Interviewer: The starting design is an antibody Fv with these chains: VH: EVQLVQSGAEVKKPGASVKVSCKASGYTFTDYLTHWVRQAPGQGLEWIGGIFPPLDLLFYRRKFQGRVTMTADTSTSTVYMELSSLRSEDTAVYYCARGDENRPPLDYWGQGTLVTVSS VL: DVQVTQSPSSLSASVGDRVTITCRSSESLISELGINRLSWYLHKPGKAPQLLIYEASIRFSGVPDRFSGSGSGTDFTLTISSLQPEDFATYYCQQVLVKDYTFGQGTKVEIK

Its target is a putative transcriptional regulator from Acetomicrobium: MDHALLGKIIGNLLRKRRMELNYTQLDVCKAASISQGQLSRIENGLRIPSLALLLNICKKLNWNLNIGDITKFLSDDKSSEEKEENKENAEKEGSTEDGEDAEEPV

Here is the predicted structure of the unmutated complex.
Amino acid sequence: MDHALLGKIIGNLLRKRRMELNYTQLDVCKAASISQGQLSRIENGLRIPSLALLLNICKKLNWNLNIGDITKFLSDDKSSEEKEENKENAEKEGSTEDGEDAEEPV
Amino acid sequence: EVQLVQSGAEVKKPGASVKVSCKASGYTFTDYLTHWVRQAPGQGLEWIGGIFPPLDLLFYRRKFQGRVTMTADTSTSTVYMELSSLRSEDTAVYYCARGDENRPPLDYWGQGTLVTVSS
Amino acid sequence: DVQVTQSPSSLSASVGDRVTITCRSSESLISELGINRLSWYLHKPGKAPQLLIYEASIRFSGVPDRFSGSGSGTDFTLTISSLQPEDFATYYCQQVLVKDYTFGQGTKVEIK
């Protein structure tokens, strides 16, 4: 598993949700009992949070982060590579390249 | 120095669209949100929406949902707001303004763009 | 939507006067950190609005100390301790807690 890619995916999803709620980093830090520096590193993909910390942050954001959303992004990277190798075949999945709303996290 | 420079005044007919630009300088464009606010003649300020380009994050005021589109070109540090299906009540001065995700929302503003909608 | 209402709609004052403008919110503007998410702006005709106060009471960089903000929850006040000639303008409060970030209707401060 690519830890850098995983960290980026998690970080972007958390930051996007926080900003959708108009929360500052300090608002989340207070609620989740972490420092602003810790949260900033997580949101920028420089640190992968523990499962316990991730769940606590998601609880404070009132957000059910779906593990399938994360694994889909990892699979989309592999699918893009396979798709590029097979692009002459032009295989398409339903509304495919937008397969889940999780490509634009909420 | 922080600057937001907007495109010039526009005159439009009802039913048309208008696209206003806002070019940022003096700061790291991708570190900030850009918001849009308008003021119709004799009225107060009205928030329209905002954009944070690095995350493709868009915020639209509910009454503009479906009529407003905000985009950005990071290579030119420029944000665009397009308002479609124009009506006479959309006549206003349109402002862009810089916002921060952790700090005061609308700290620096563009000079404003007058959009006039008339038959 | 969270509504914010300013009072008065207009007032007349002389240079040197103390001016008080109120902003009332239909809902509390306190975040989970206990921070009041309310801003104040000054707007002159033909110019862009200018940020004065954020988080109810914090002056923005470069704003003179004659401007002060106070209040919490639903009731907020902007005070100009000694009005200067450049302070004749329209003042707006804005709630920034919950999208759609609504402005008050404005308070016009005119020369007496």

How do they sit together?

Designer: Numbering runs sequentially along each chain, and residues not marked heavy or light are the target's. Heavy Leu33, Phe52, Leu55 and Leu57 cover a target helix around Arg15, Lys16 and Met19. Heavy Glu101 forms salt bridges with Arg15 and Arg18, and heavy Asn102 hydrogen-bonds to Gln25. The light chain meets the target at Asn22, Asp27 and Lys30. All structures and binding effects here are computed estimates, untested by experiment.

Interviewer: Would tyrosine in place of light Arg37 be expected to raise or lower binding?

Designer: Lower it, most likely. This CDR-L1 arginine hydrogen-bonds to the backbone of Asn22. The tyrosine variant has no reliably modelled position on the target, so the cause is unclear. The start remains our working design.

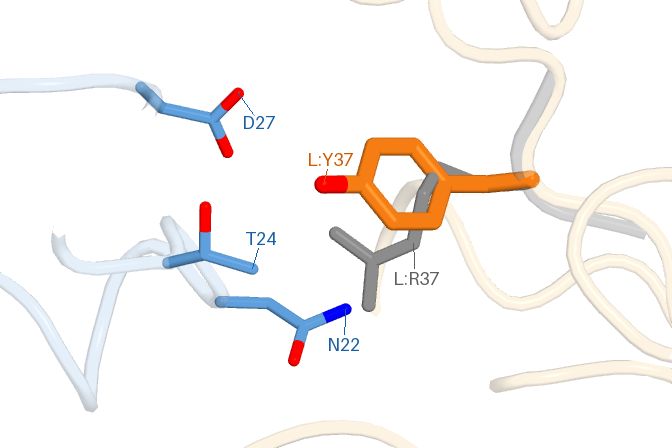
Tyrosine (orange) in place of light Arg37 (gray), overlaid on the earlier pose near target Asn22, Thr24 and Asp27 (blue). These views use one predicted model apiece and draw its polar contacts as dashes; the text follows the consensus of the predictions, so the two can differ.

Interviewer: True or false: phenylalanine in place of light Lys99 changes binding very little.

Designer: False; predicted binding improves greatly. The CDR-L3 lysine has no lasting contact, whereas the ring rests against Asn22, probably supplying a better packing surface. Light Tyr101 gains a hydrogen bond to Asn22 as light Arg37 loses its own. Light Glu32 adds a backbone hydrogen bond to Lys30 and a salt bridge with Lys60. This swap joins the working design.

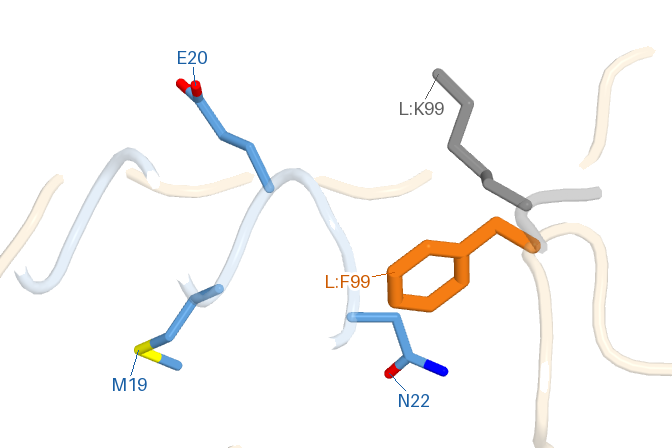
Phenylalanine in place of light Lys99, with target Met19, Glu20 and Asn22.

Interviewer: Would asparagine in place of heavy Leu57 hurt how the antibody sticks?

Designer: Yes, it's predicted to hurt badly. This CDR-H2 leucine lies against Lys16, Met19 and Glu20. The variant cannot be placed with confidence, but a polar amide plausibly suits their carbon-rich stretches poorly.

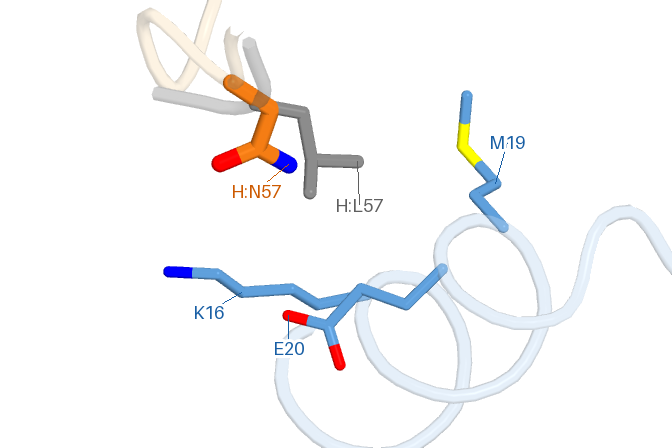
Asparagine in place of heavy Leu57, overlaid on the earlier pose near target Lys16, Met19 and Glu20.

Interviewer: Briefly, how does leucine in place of heavy Pro104 change binding?

Designer: It boosts predicted binding. Proline at this CDR-H3 position makes no consistent contact, while leucine reaches Thr24 in the target's loop. That packing seems to outweigh losing the backbone hydrogen bond from light Glu32 to Lys30. The leucine is kept.

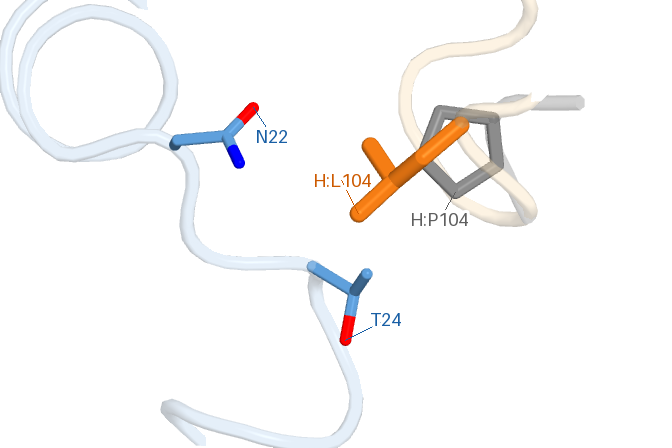
Leucine in place of heavy Pro104, with target Asn22 and Thr24.

Interviewer: Relative to that working design, would tyrosine in place of heavy Glu101 raise or lower binding?

Designer: Lower it sharply, the prediction says. The CDR-H3 glutamate pairs with Arg15 and Arg18 and touches Met19, though it sits near the like-charged Glu43. No dependable pose emerges for tyrosine, but losing the charge that attracts those arginines is a likely cause.

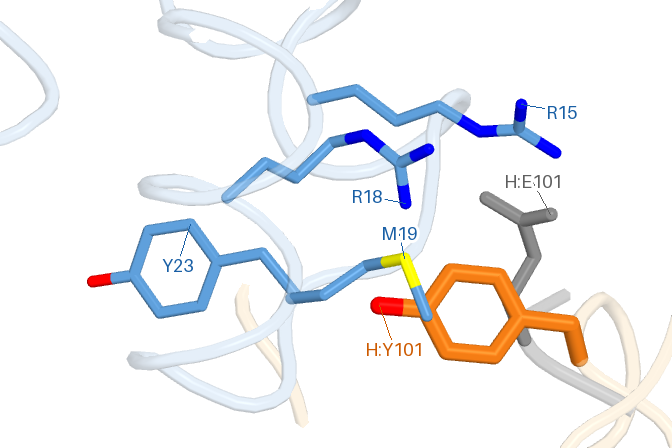
Tyrosine in place of heavy Glu101, overlaid on the earlier pose near target Arg15, Arg18 and Met19.

Interviewer: True or false: proline in place of light Glu32 makes little difference.

Designer: True, as modelled. The CDR-L1 glutamate leans on Asp27; proline touches both Asp27 and Tyr23, with no evident benefit from the added contact. Glutamate stays.

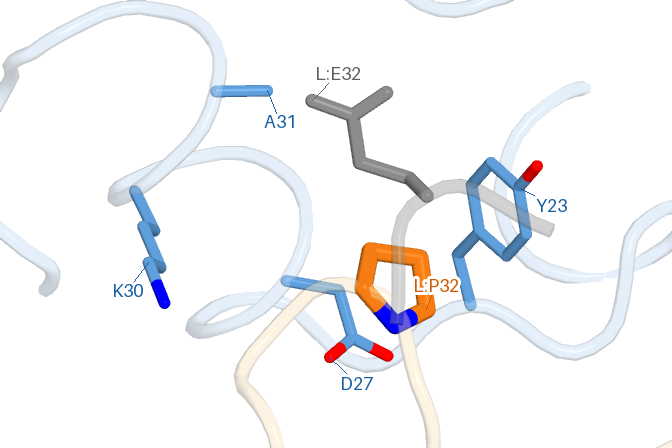
Proline in place of light Glu32, with target Tyr23, Asp27, Lys30 and Ala31.

Interviewer: Would arginine in place of heavy Leu57 hurt?

Designer: Yes, a large loss is predicted. Arginine might seem a partner for Glu20, but the leucine also contacts Met19 and the positive Lys16. A long, charged side chain may fit poorly there, although the variant's pose is too uncertain to tell.

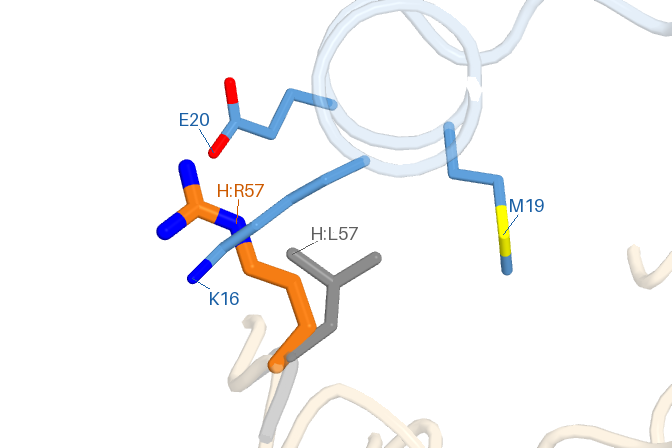
Arginine in place of heavy Leu57, overlaid on the earlier pose near target Lys16, Met19 and Glu20.

Interviewer: What does tyrosine in place of heavy Leu57 do?

Designer: It severely erodes predicted binding. Tyrosine meets Lys16, Met19 and Glu20 just as leucine does, so the contacts don't explain the loss. Together, the swaps here suggest a need for leucine's shape as well as its nonpolar character.

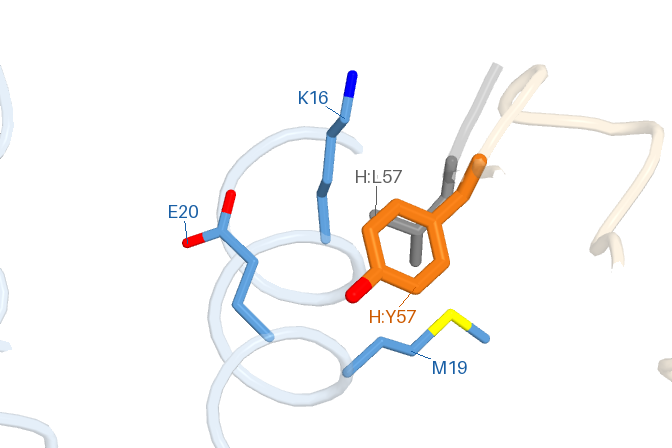
Tyrosine in place of heavy Leu57, with target Lys16, Met19 and Glu20.

Interviewer: The next step puts alanine in place of light Leu33. Should binding rise or fall?

Designer: It's expected to rise. The CDR-L1 leucine touches Leu26, Asp27 and Lys30. Alanine gives up Lys30 but keeps the others, and both it and light Glu32 gain backbone hydrogen bonds to Asp27. A small, neutral side chain may let the loop settle closer. Alanine is carried forward.

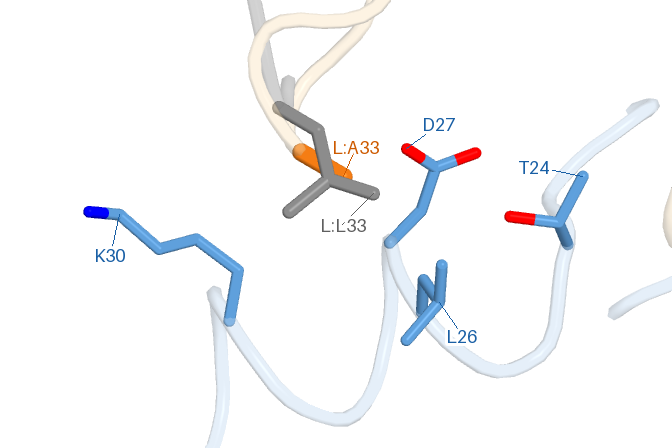
Alanine in place of light Leu33, with target Leu26, Asp27 and Lys30.

Interviewer: True or false: arginine in place of heavy Glu101 hardly changes binding.

Designer: False; computed binding deteriorates greatly, and no trustworthy pose results. The swap trades the salt bridges to Arg15 and Arg18 for a positive charge that they would presumably repel.

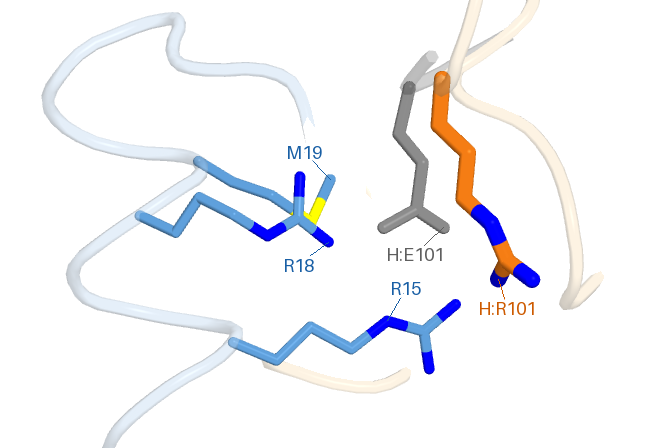
Arginine in place of heavy Glu101, overlaid on the earlier pose near target Arg15, Arg18 and Met19.

Interviewer: Would tyrosine in place of heavy Asn102 weaken the hold?

Designer: Yes, it's predicted to weaken it a great deal. The CDR-H3 asparagine hydrogen-bonds to both the backbone and side chain of Gln25. Tyrosine instead makes backbone hydrogen bonds with Thr24 and Leu26 and lies against Gln25, Leu26 and Gln36. Meanwhile heavy Leu104 leaves Thr24, and light Glu32 loses its bond to Asp27. The new contacts apparently cannot replace the small amide's fit.

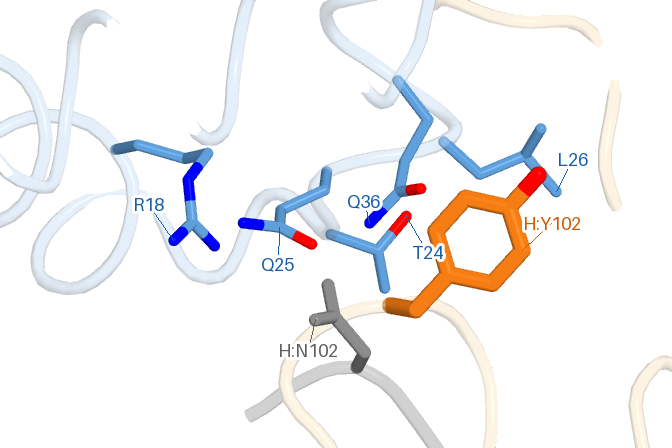
Tyrosine in place of heavy Asn102, with target Thr24, Gln25, Leu26 and Gln36.

Interviewer: What does serine in place of heavy Phe52 do?

Designer: It erodes modelled binding. The CDR-H2 ring covers Arg15 and Met19, whereas serine only grazes Met19. Heavy Leu55 picks up contact with Met19, and light Glu32 with Tyr23, but that seems too little to make up for the ring.

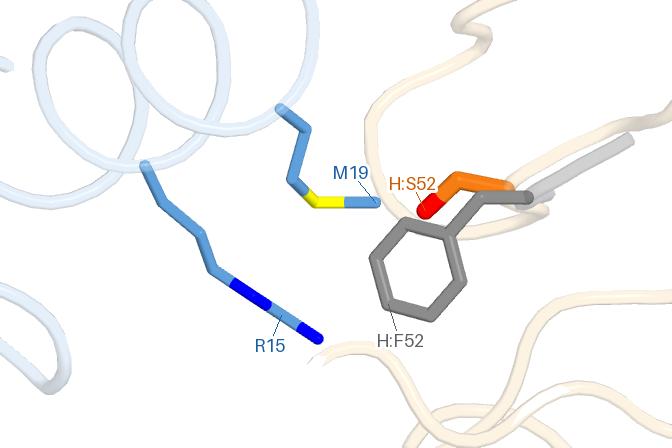
Serine in place of heavy Phe52, with target Arg15 and Met19.

Interviewer: Would leucine in place of light Phe99 raise or lower binding?

Designer: Neither; predicted binding is about the same. Both rest against Asn22, which suggests an aromatic ring is optional. Phenylalanine stays.

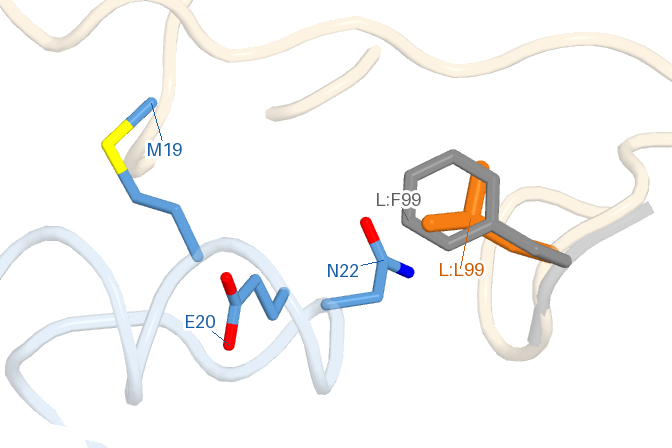
Leucine in place of light Phe99, with target Met19, Glu20 and Asn22.

Interviewer: True or false: tyrosine in place of light Phe99 has little effect.

Designer: True, by the prediction. Packing against Asn22 persists and the hydroxyl brings no apparent advantage, so the working design is unchanged.

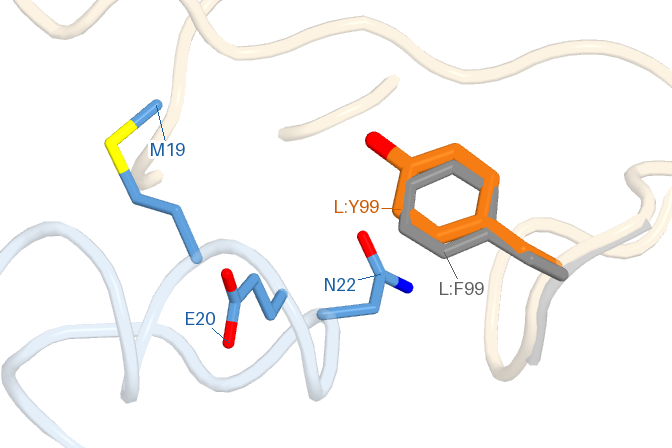
Tyrosine in place of light Phe99, with the earlier binder overlaid on the new pose near target Met19, Glu20 and Asn22.

Interviewer: Would lysine in place of heavy Leu33 hurt?

Designer: No, no real effect is expected. This CDR-H1 leucine contacts Met19, and so does lysine, probably through the hydrocarbon part of its side chain. Leucine is retained.

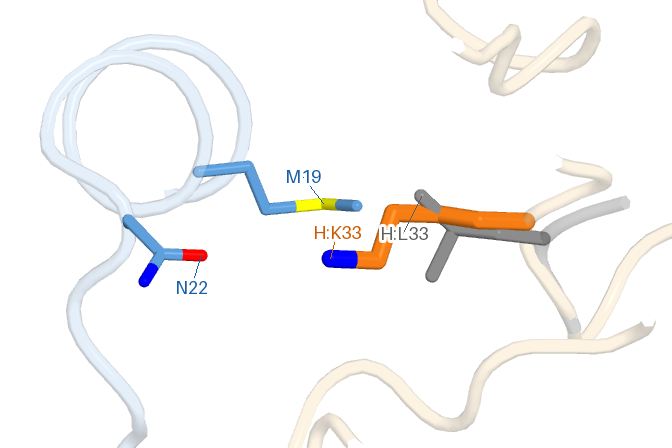
Lysine in place of heavy Leu33, with target Met19 and Asn22.

Interviewer: How does glycine in place of heavy Leu33 change binding?

Designer: It reduces predicted binding. This position's contact with Met19 disappears, and heavy Asn102 loses a hydrogen bond to Gln25. The site appears to need a side chain long enough to reach the methionine.

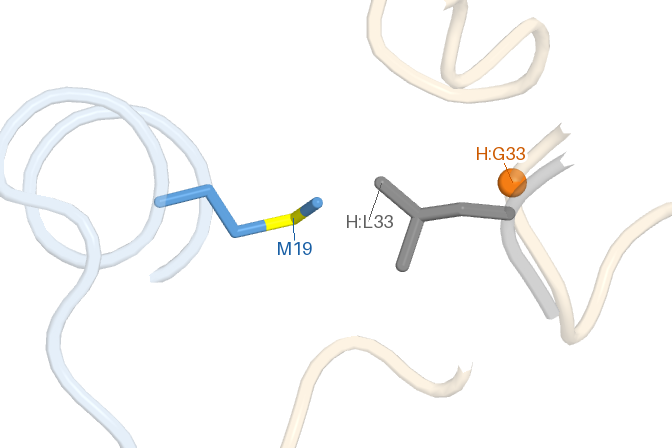
Glycine in place of heavy Leu33, with target Met19.

Interviewer: Would aspartate in place of light Ala33 raise or lower binding?

Designer: Lower it steeply, as computed. Aspartate keeps alanine's contacts with Leu26 and Asp27 but puts a negative charge beside Asp27, so repulsion is the likely cost. Further away, hydrogen bonds from heavy Leu55 to Lys16 and from heavy Asn102 to Gln25 are lost.

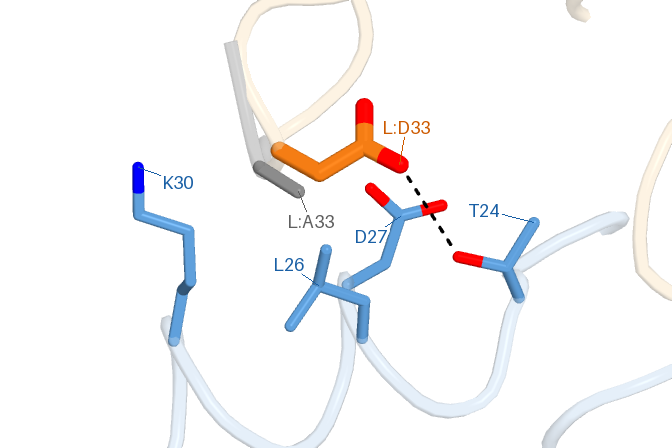
Aspartate in place of light Ala33, with target Leu26, Asp27 and Lys30.

Interviewer: Which variant ranks highest overall?

Designer: The one combining light Phe99, heavy Leu104 and light Ala33. It is predicted to bind far better than the start, with a confidently modelled interface. Its sequence is: VH: EVQLVQSGAEVKKPGASVKVSCKASGYTFTDYLTHWVRQAPGQGLEWIGGIFPPLDLLFYRRKFQGRVTMTADTSTSTVYMELSSLRSEDTAVYYCARGDENRLPLDYWGQGTLVTVSS VL: DVQVTQSPSSLSASVGDRVTITCRSSESLISEAGINRLSWYLHKPGKAPQLLIYEASIRFSGVPDRFSGSGSGTDFTLTISSLQPEDFATYYCQQVLVFDYTFGQGTKVEIK

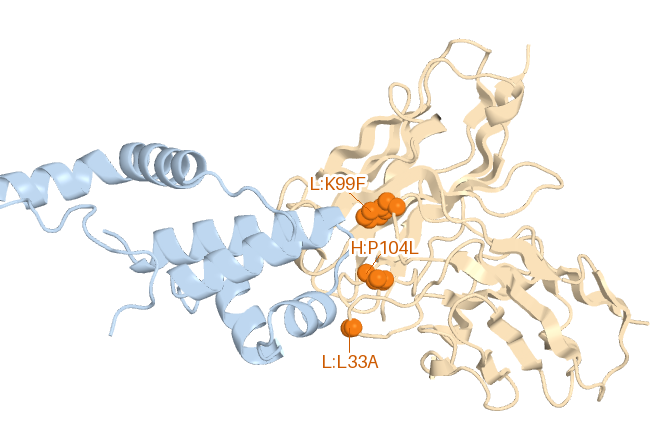
The final complex, with the target pale blue, the binder pale orange and side chains that differ from the start as orange spheres.

Interviewer: What does this target want from a binder?

Designer: The predictions favor nonpolar cover for the helix around Met19: a ring at heavy 52, leucine at heavy 57, and a side chain with reach at heavy 33. They favor glutamate at heavy 101 for Arg15 and Arg18, asparagine at heavy 102 for Gln25, and leucine at heavy 104 for Thr24. At light 99, phenylalanine, leucine or tyrosine can pack against Asn22, which light Val96, Leu97 and Tyr101 hold by hydrogen bonds. Light 33 does best small and neutral, with its loop hydrogen-bonded to Asp27.

They disfavor an acid at light 33, tyrosine or arginine at heavy 101, and polar or bulkier replacements at heavy 57. They also weigh against tyrosine at heavy 102 or light 37, and against trimming heavy 33 or 52 until it no longer covers Met19.